The target is kinase binding protein CGI-121 from Methanomicrobiales.

Target sequence: MNGDTRTCEIRAATCWIADVPSFLSRLREIAKQFSTHLICFNADILAGKRHAEAALRYAVRSCRKGAAISNTLEMEALLYAAGSRQCNVAASFGIHDGENHLWVCCYPLSSGIWDALSADVSFTDGTGQDTIDGEKRDGLMKIFGITSEELGTLDNPEKIVDLVLERVALLEVQR

Starting minibinder: MKEEIKKELKELIEKNVDGAPDLDWILFIAFNLAKDPEKIELIAEIFEEKGDELQEVLEKAKEKRKQ

Predicted structure:
């Protein structure tokens, strides 16, 4: 995630969360220490890394122009990831108790942030979290109101991602 | 039962103010803890109806933590 997006980075990770409030407090402590924002997306629901990148980009833009739906970048990113103005819908796109598979986002990128986080999560290469199997595809279609007619044939695996990102973009104009 | 849930939300705010910088994060935590769709809906309704009251509880809790 270097080069053209040097102000942010997104990594795949796993962790076991015994207590969500405690984990959130820990993340905010680290984010404050490194003068950054940390956003964790539920990779089991997201349409891969591209989905996380788009959600973060829309949230940053929304906050910069004073048009944010929520009071924090972190919640704004979850709202965009869910394509929804409702916090209860956005909550399912974040962390939960138990086993988590995450896209962990850092904005702005801060030196040492990933080393600090390695005590709290186990980083992975993200290959499995980028894969959209039939169950995840069906879930995405239900969540985002994507029809079989829009999806068409199954010979274009990127089509579902494109359709999800179209729905995410609609949140920015439908405010 | 809305009054019981509102009391629980106030307690949740006071307990978690260090990890939850605003009411949206209190809602995130409350939704995460609620297992029941009816309870989730009632929480959302209380936030809509009593948001100003809950915000005052949050601000008071933040002031206590500064002490």

All structures and outcomes here are computed with a structural model, so they are plausible but untested by experiment.

## Step 1: Phe28 to tyrosine

The first replacement is tyrosine in place of Phe28, on the binder's second helix. The phenylalanine lies among target Leu24, Met75, Leu78, Ala91, Gly94 and Ile95.

The variant is disfavored by the calculation, and the starting design remains the incumbent. The model cannot place the altered binder reliably. This largely nonpolar pocket probably has neither room nor a hydrogen-bond partner for the added hydroxyl.

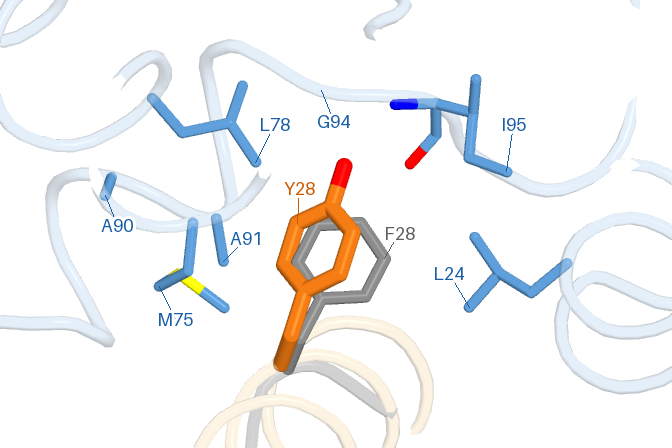
Tyrosine (orange) in place of Phe28 (gray), overlaid on the earlier pose, with target residues in blue, including Leu24, Met75, Leu78 and Ile95. Throughout, dashed lines are the polar contacts of just the one model drawn; some don't hold up in repeat predictions, and the text doesn't count them.

## Step 2: Asn32 to phenylalanine

Phenylalanine goes in place of Asn32, a second-helix residue that touches target Val20 and hydrogen-bonds to the backbone of target Ile95.

The replacement is predicted to be harmless but no help, so the incumbent stays. The ring meets target Val20, Leu24, Leu78, Gly94 and Ile95, and the binder shifts. Among other changes, its Asp22 leaves target Asn71 for a salt bridge with target Arg28. The added nonpolar contact may roughly offset the lost hydrogen bond.

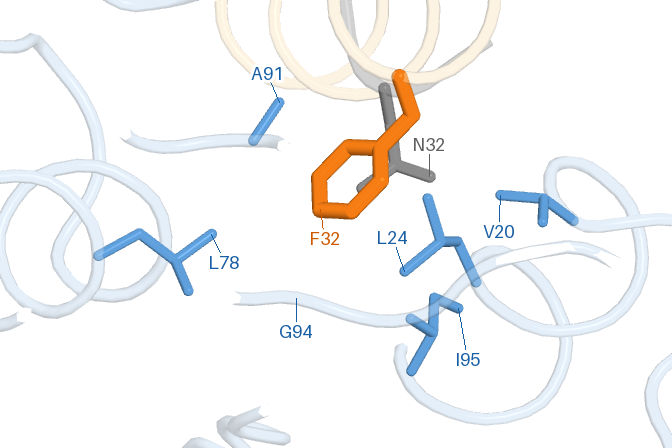
Phenylalanine in place of Asn32, with the old binder overlaid on the new pose, near target Val20, Leu24, Leu78 and Ile95.

## Step 3: Gly19 to isoleucine

This step puts isoleucine in place of Gly19, in the loop between the binder's first two helices. The glycine makes a backbone hydrogen bond to target Arg28.

Predicted affinity is much higher, and the variant becomes the incumbent. Ile19 keeps the hydrogen bond and also rests against target Pro21 and Ser25, while binder Asp22 loses touch with target Asn71. The branched side chain likely covers helix surface that glycine leaves bare, and it may also stiffen the loop.

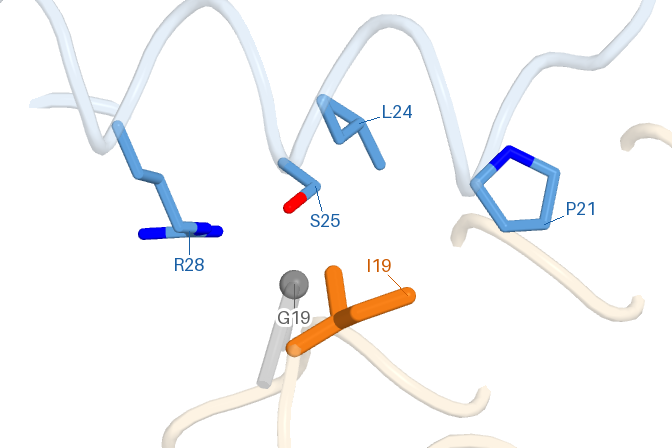
Isoleucine in place of Gly19, beside target Pro21, Leu24, Ser25 and Arg28.

## Step 4: Ile40 to tryptophan

On the binder's third helix, tryptophan is tried in place of Ile40, which only grazes target Asn88.

The result is inferior by the score and is set aside. The tryptophan finds no lasting partner on the target. Binder Ile19 loses its hydrogen bond to target Arg28, and binder Phe31 loses contact with target Cys87, suggesting that the bulky ring disturbs how the binder sits.

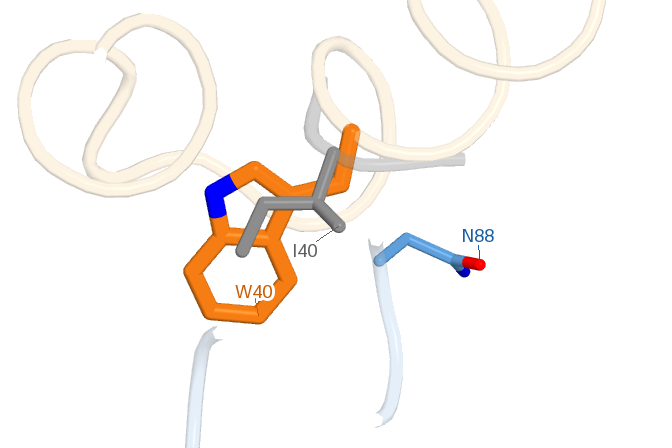
Tryptophan in place of Ile40, with target Asn88.

## Step 5: Phe28 to leucine

Here leucine stands in place of Phe28, whose ring spans the target pocket from Met75, Leu78 and Ala91 to Leu24, Gly94 and Ile95.

The calculation strongly disfavors it, and Phe28 stays. Leucine reaches only target Met75, Leu78 and Ala91. Binder Trp25 loses its hydrogen bond to target Thr72 and its contact with target Met75, although binder Asp22 and Asp24 pick up target Asn71. Leucine is hydrophobic, but apparently too small to fill the pocket.

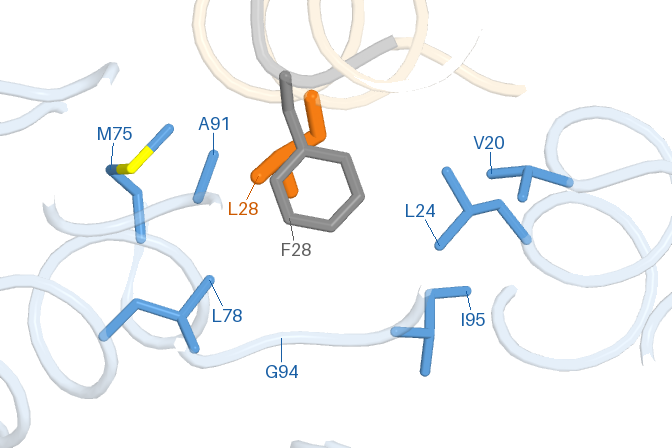
Leucine in place of Phe28, among target residues including Leu24, Met75, Leu78, Ala91 and Ile95.

## Step 6: Asp24 to glutamate

Glutamate in place of Asp24 lengthens an acidic side chain early in the binder's second helix. The aspartate lies against target Met75 and Cys87.

Predicted affinity is lower, so the incumbent is unchanged. Glutamate keeps both contacts and adds hydrogen bonds to target Ser70 and the backbone of target Asn71. These contacts do not explain the result, though ordering a longer charged side chain and stripping its water may cost more than the bonds return.

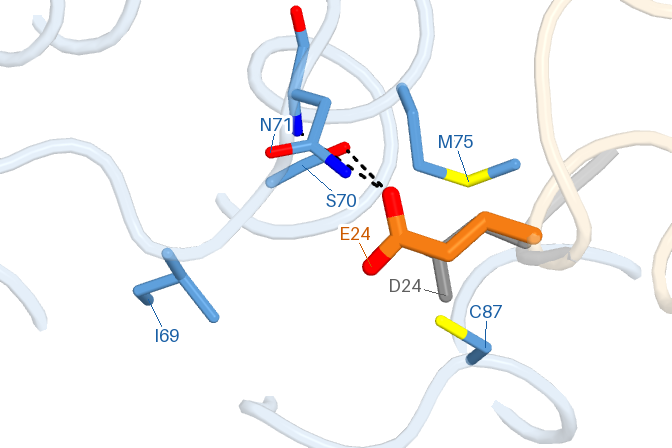
Glutamate in place of Asp24, near target Ser70, Asn71, Met75 and Cys87.

## Step 7: Asn16 to methionine

In the binder's first helix, methionine goes in place of Asn16, which makes only glancing contact with target Pro21.

This is predicted to be very harmful and is not kept. The model no longer settles on a trustworthy arrangement of the complex. The asparagine's marginal contact does not account for so large an effect.

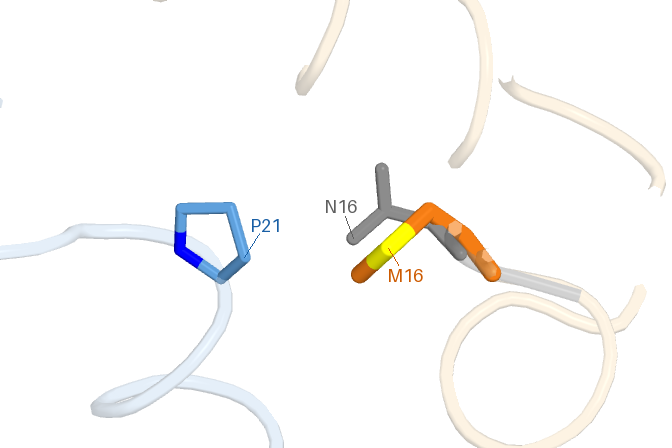
Methionine in place of Asn16, with target Pro21.

## Step 8: Leu27 to glutamine

The replacement is glutamine in place of Leu27, a second-helix residue with no consistent contact to the target.

The calculation favors it, and Gln27 joins Ile19 in the incumbent. The glutamine reaches target Cys87, while binder Ile29 loses contact with target Pro21. A longer side chain with a polar tip may suit this rim position, where it can touch the target and stay partly in water.

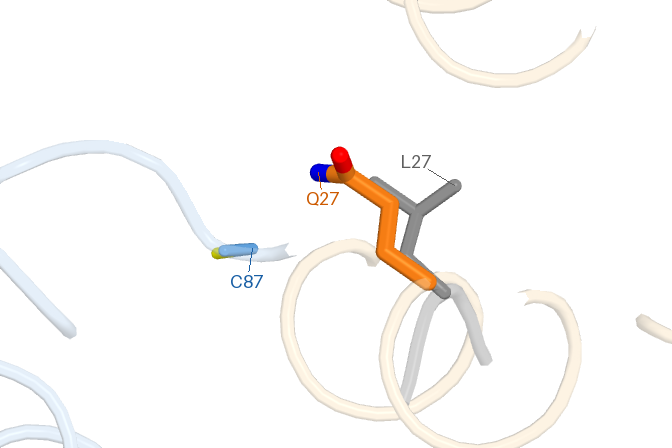
Glutamine in place of Leu27, beside target Cys87.

## Step 9: Lys35 to valine

Valine is tried in place of Lys35, in the loop after the binder's second helix. The lysine forms a salt bridge with target Asp97.

The variant is far inferior by the score, and lysine is retained. Valine makes no stable contact, and binder Ile19 and Phe31 part from target Leu24 and Ala91, respectively. Losing the charge pair is the likely cause, perhaps compounded by a β-branched residue altering the loop.

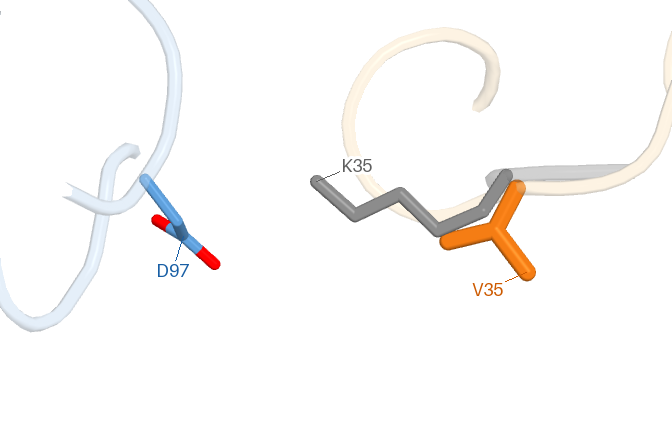
Valine in place of Lys35, with target Asp97.

## Step 10: Pro21 to aspartate

This step puts aspartate in place of the binder's own Pro21, a loop residue that brushes target Arg28 and Thr72.

Predicted affinity is much lower, and the proline stays. Despite the nearby arginine, the aspartate holds no persistent contact with the target. Proline's restricted backbone may be what matters, shaping the loop that carries binder Ile19 and leads into the second helix.

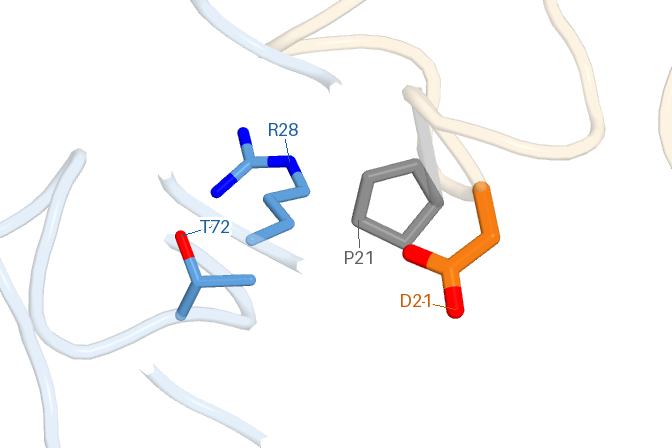
Aspartate in place of binder Pro21, with target Arg28 and Thr72.

## Step 11: Phe31 to tyrosine

Tyrosine in place of Phe31 adds a hydroxyl to a second-helix ring that rests on target Cys87, Asn88 and Ala91.

The two designs are about level by the score, so the incumbent keeps phenylalanine. Tyrosine touches the same target residues. Its hydroxyl can probably point toward solvent here, an option that seems unavailable at binder position 28.

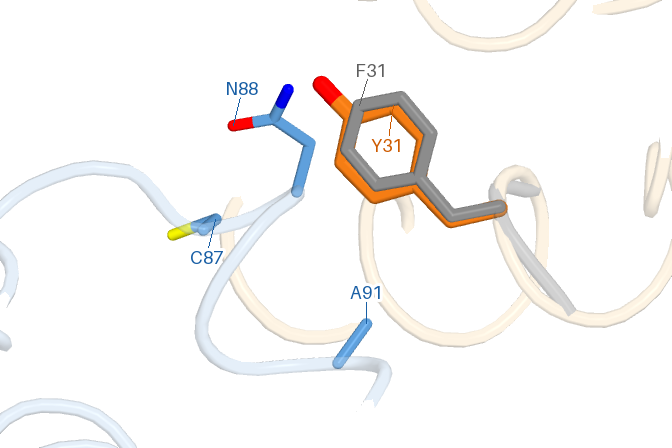
Tyrosine in place of Phe31, against target Cys87, Asn88 and Ala91.

## Step 12: Ile19 to glutamate

Glutamate goes in place of Ile19. In the incumbent, this loop residue touches target Pro21, Leu24 and Ser25 and makes a backbone hydrogen bond to target Arg28.

The replacement is predicted to be harmful, and isoleucine remains. Glutamate keeps all of those partners except Leu24, and binder Asn16, Trp25 and Ile29 gain contacts. A branched hydrophobic side chain probably covers this partly nonpolar patch better than a flexible, charged one.

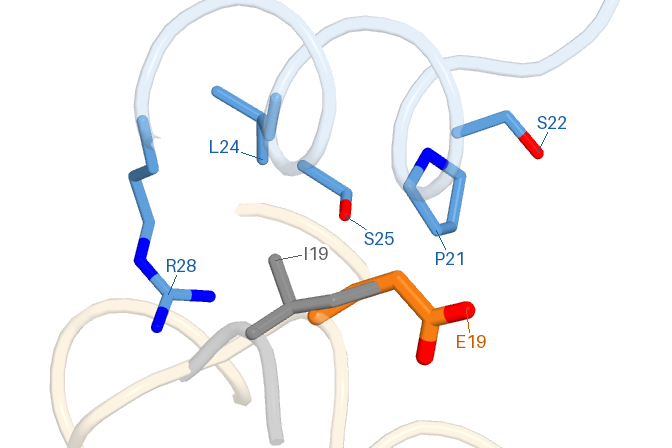
Glutamate in place of Ile19, near target Pro21, Leu24, Ser25 and Arg28.

## Step 13: Asn32 to methionine

On the second helix, methionine stands in place of Asn32, which now contacts target Val20 and His96 and hydrogen-bonds to the backbone of target Ile95.

It is heavily disfavored by the calculation and is dropped. Methionine touches target Val20, Gly94 and Ile95 without the hydrogen bond. Binder Asp24 and Gln27 both lose target Cys87, and Asp24 also loses target Met75. Phenylalanine is tolerated here in the starting design, so the bond seems replaceable, but a flexible methionine may offer too little in return.

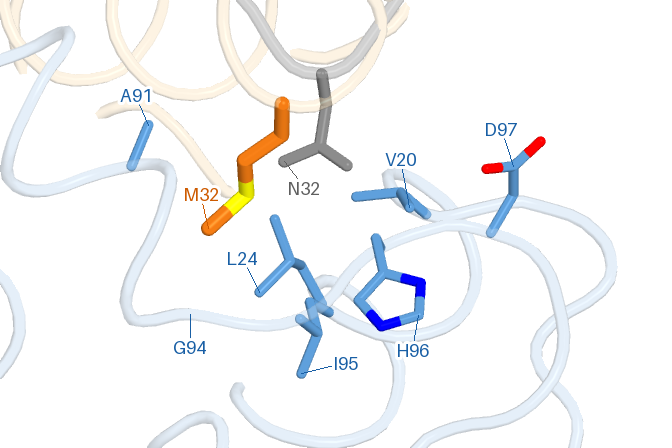
Methionine in place of Asn32, near target Val20, Gly94, Ile95 and His96.

## Step 14: Phe28 to alanine

Alanine in place of Phe28 puts a methyl group where the ring meets target Leu24, Met75, Leu78, Ala91, Gly94 and Ile95.

Predicted affinity is far lower, and the incumbent stands. No dependable binding geometry emerges. Alanine presumably leaves the pocket mostly empty, which agrees with the leucine result in pointing to a need for the full ring.

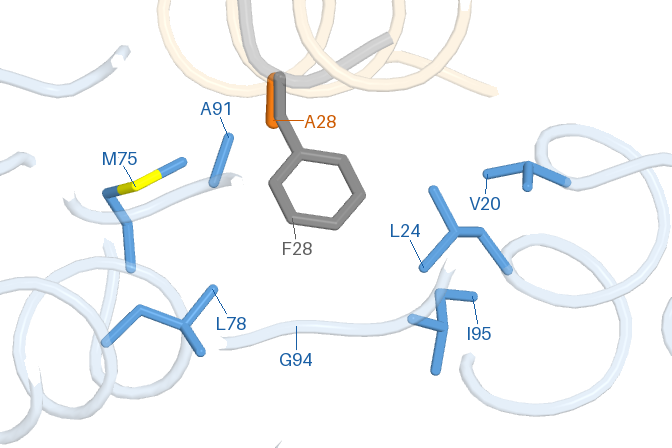
Alanine in place of Phe28, with target residues including Leu24, Met75, Leu78 and Ile95.

## Step 15: Asn16 to tyrosine

Tyrosine is tried in place of Asn16, the first-helix residue that just reaches target Pro21.

The variant is superior by the score and becomes the incumbent. Tyr16 lies against target Pro21, while binder Ile19 gives up its contact with target Leu24. Aromatic rings often stack well on proline. Since methionine fares so poorly here, the gain more likely reflects the ring's shape than hydrophobicity alone.

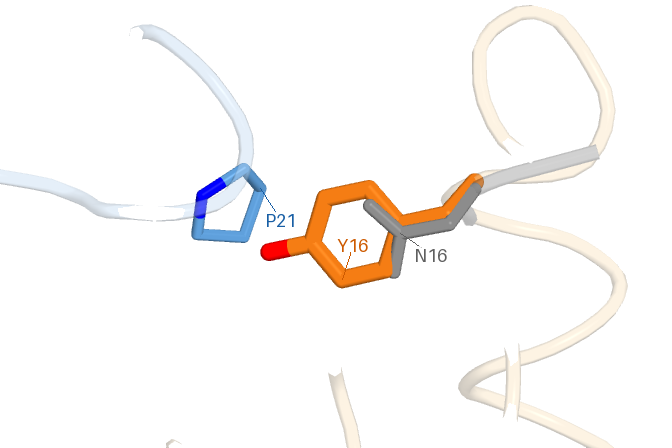
Tyrosine in place of Asn16, beside target Pro21.

## The resulting design

The best design overall has tyrosine in place of Asn16, isoleucine in place of Gly19 and glutamine in place of Leu27. Its predicted affinity is much higher than that of the starting design, and its interface is modelled with confidence.

Final sequence: MKEEIKKELKELIEKYVDIAPDLDWIQFIAFNLAKDPEKIELIAEIFEEKGDELQEVLEKAKEKRKQ

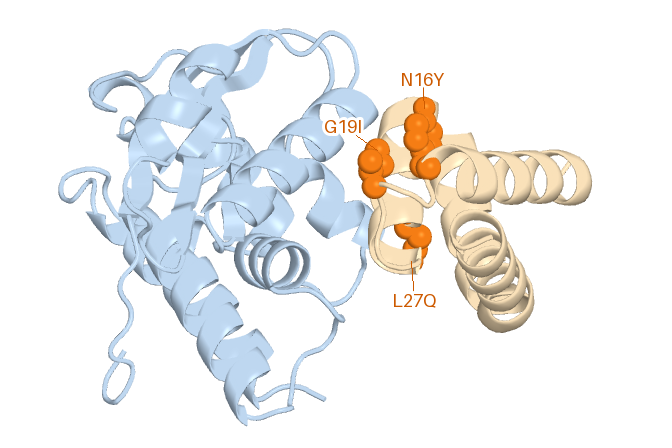
The whole final complex, with the target pale blue, the binder pale orange and the side chains that differ from the start as orange spheres.

## What the target wants from a binder

The predictions favor a helix that seats phenylalanine at binder position 28 in the hydrophobic pocket around target Leu24, Met75, Leu78 and Ile95. Binder Trp25 and Ile29 extend that surface, though neither is varied here, and position 31 accepts phenylalanine or tyrosine. Near target Pro21, they favor an aromatic ring at binder position 16 and a branched hydrophobic residue at 19.

Around this core, the preferred binder residues are a short aspartate at 24 and glutamine at 27 beside target Cys87, lysine at 35 opposite target Asp97, and proline at 21 in the loop. Asparagine suits position 32, with phenylalanine about equal in the starting design.

The calculation argues against shrinking or hydroxylating binder Phe28, removing the salt bridge at 35, or placing methionine at 16 or 32, acidic residues at 19 or 21, or tryptophan at 40. It also disfavors glutamate at 24, where extra hydrogen bonds come with lower predicted affinity.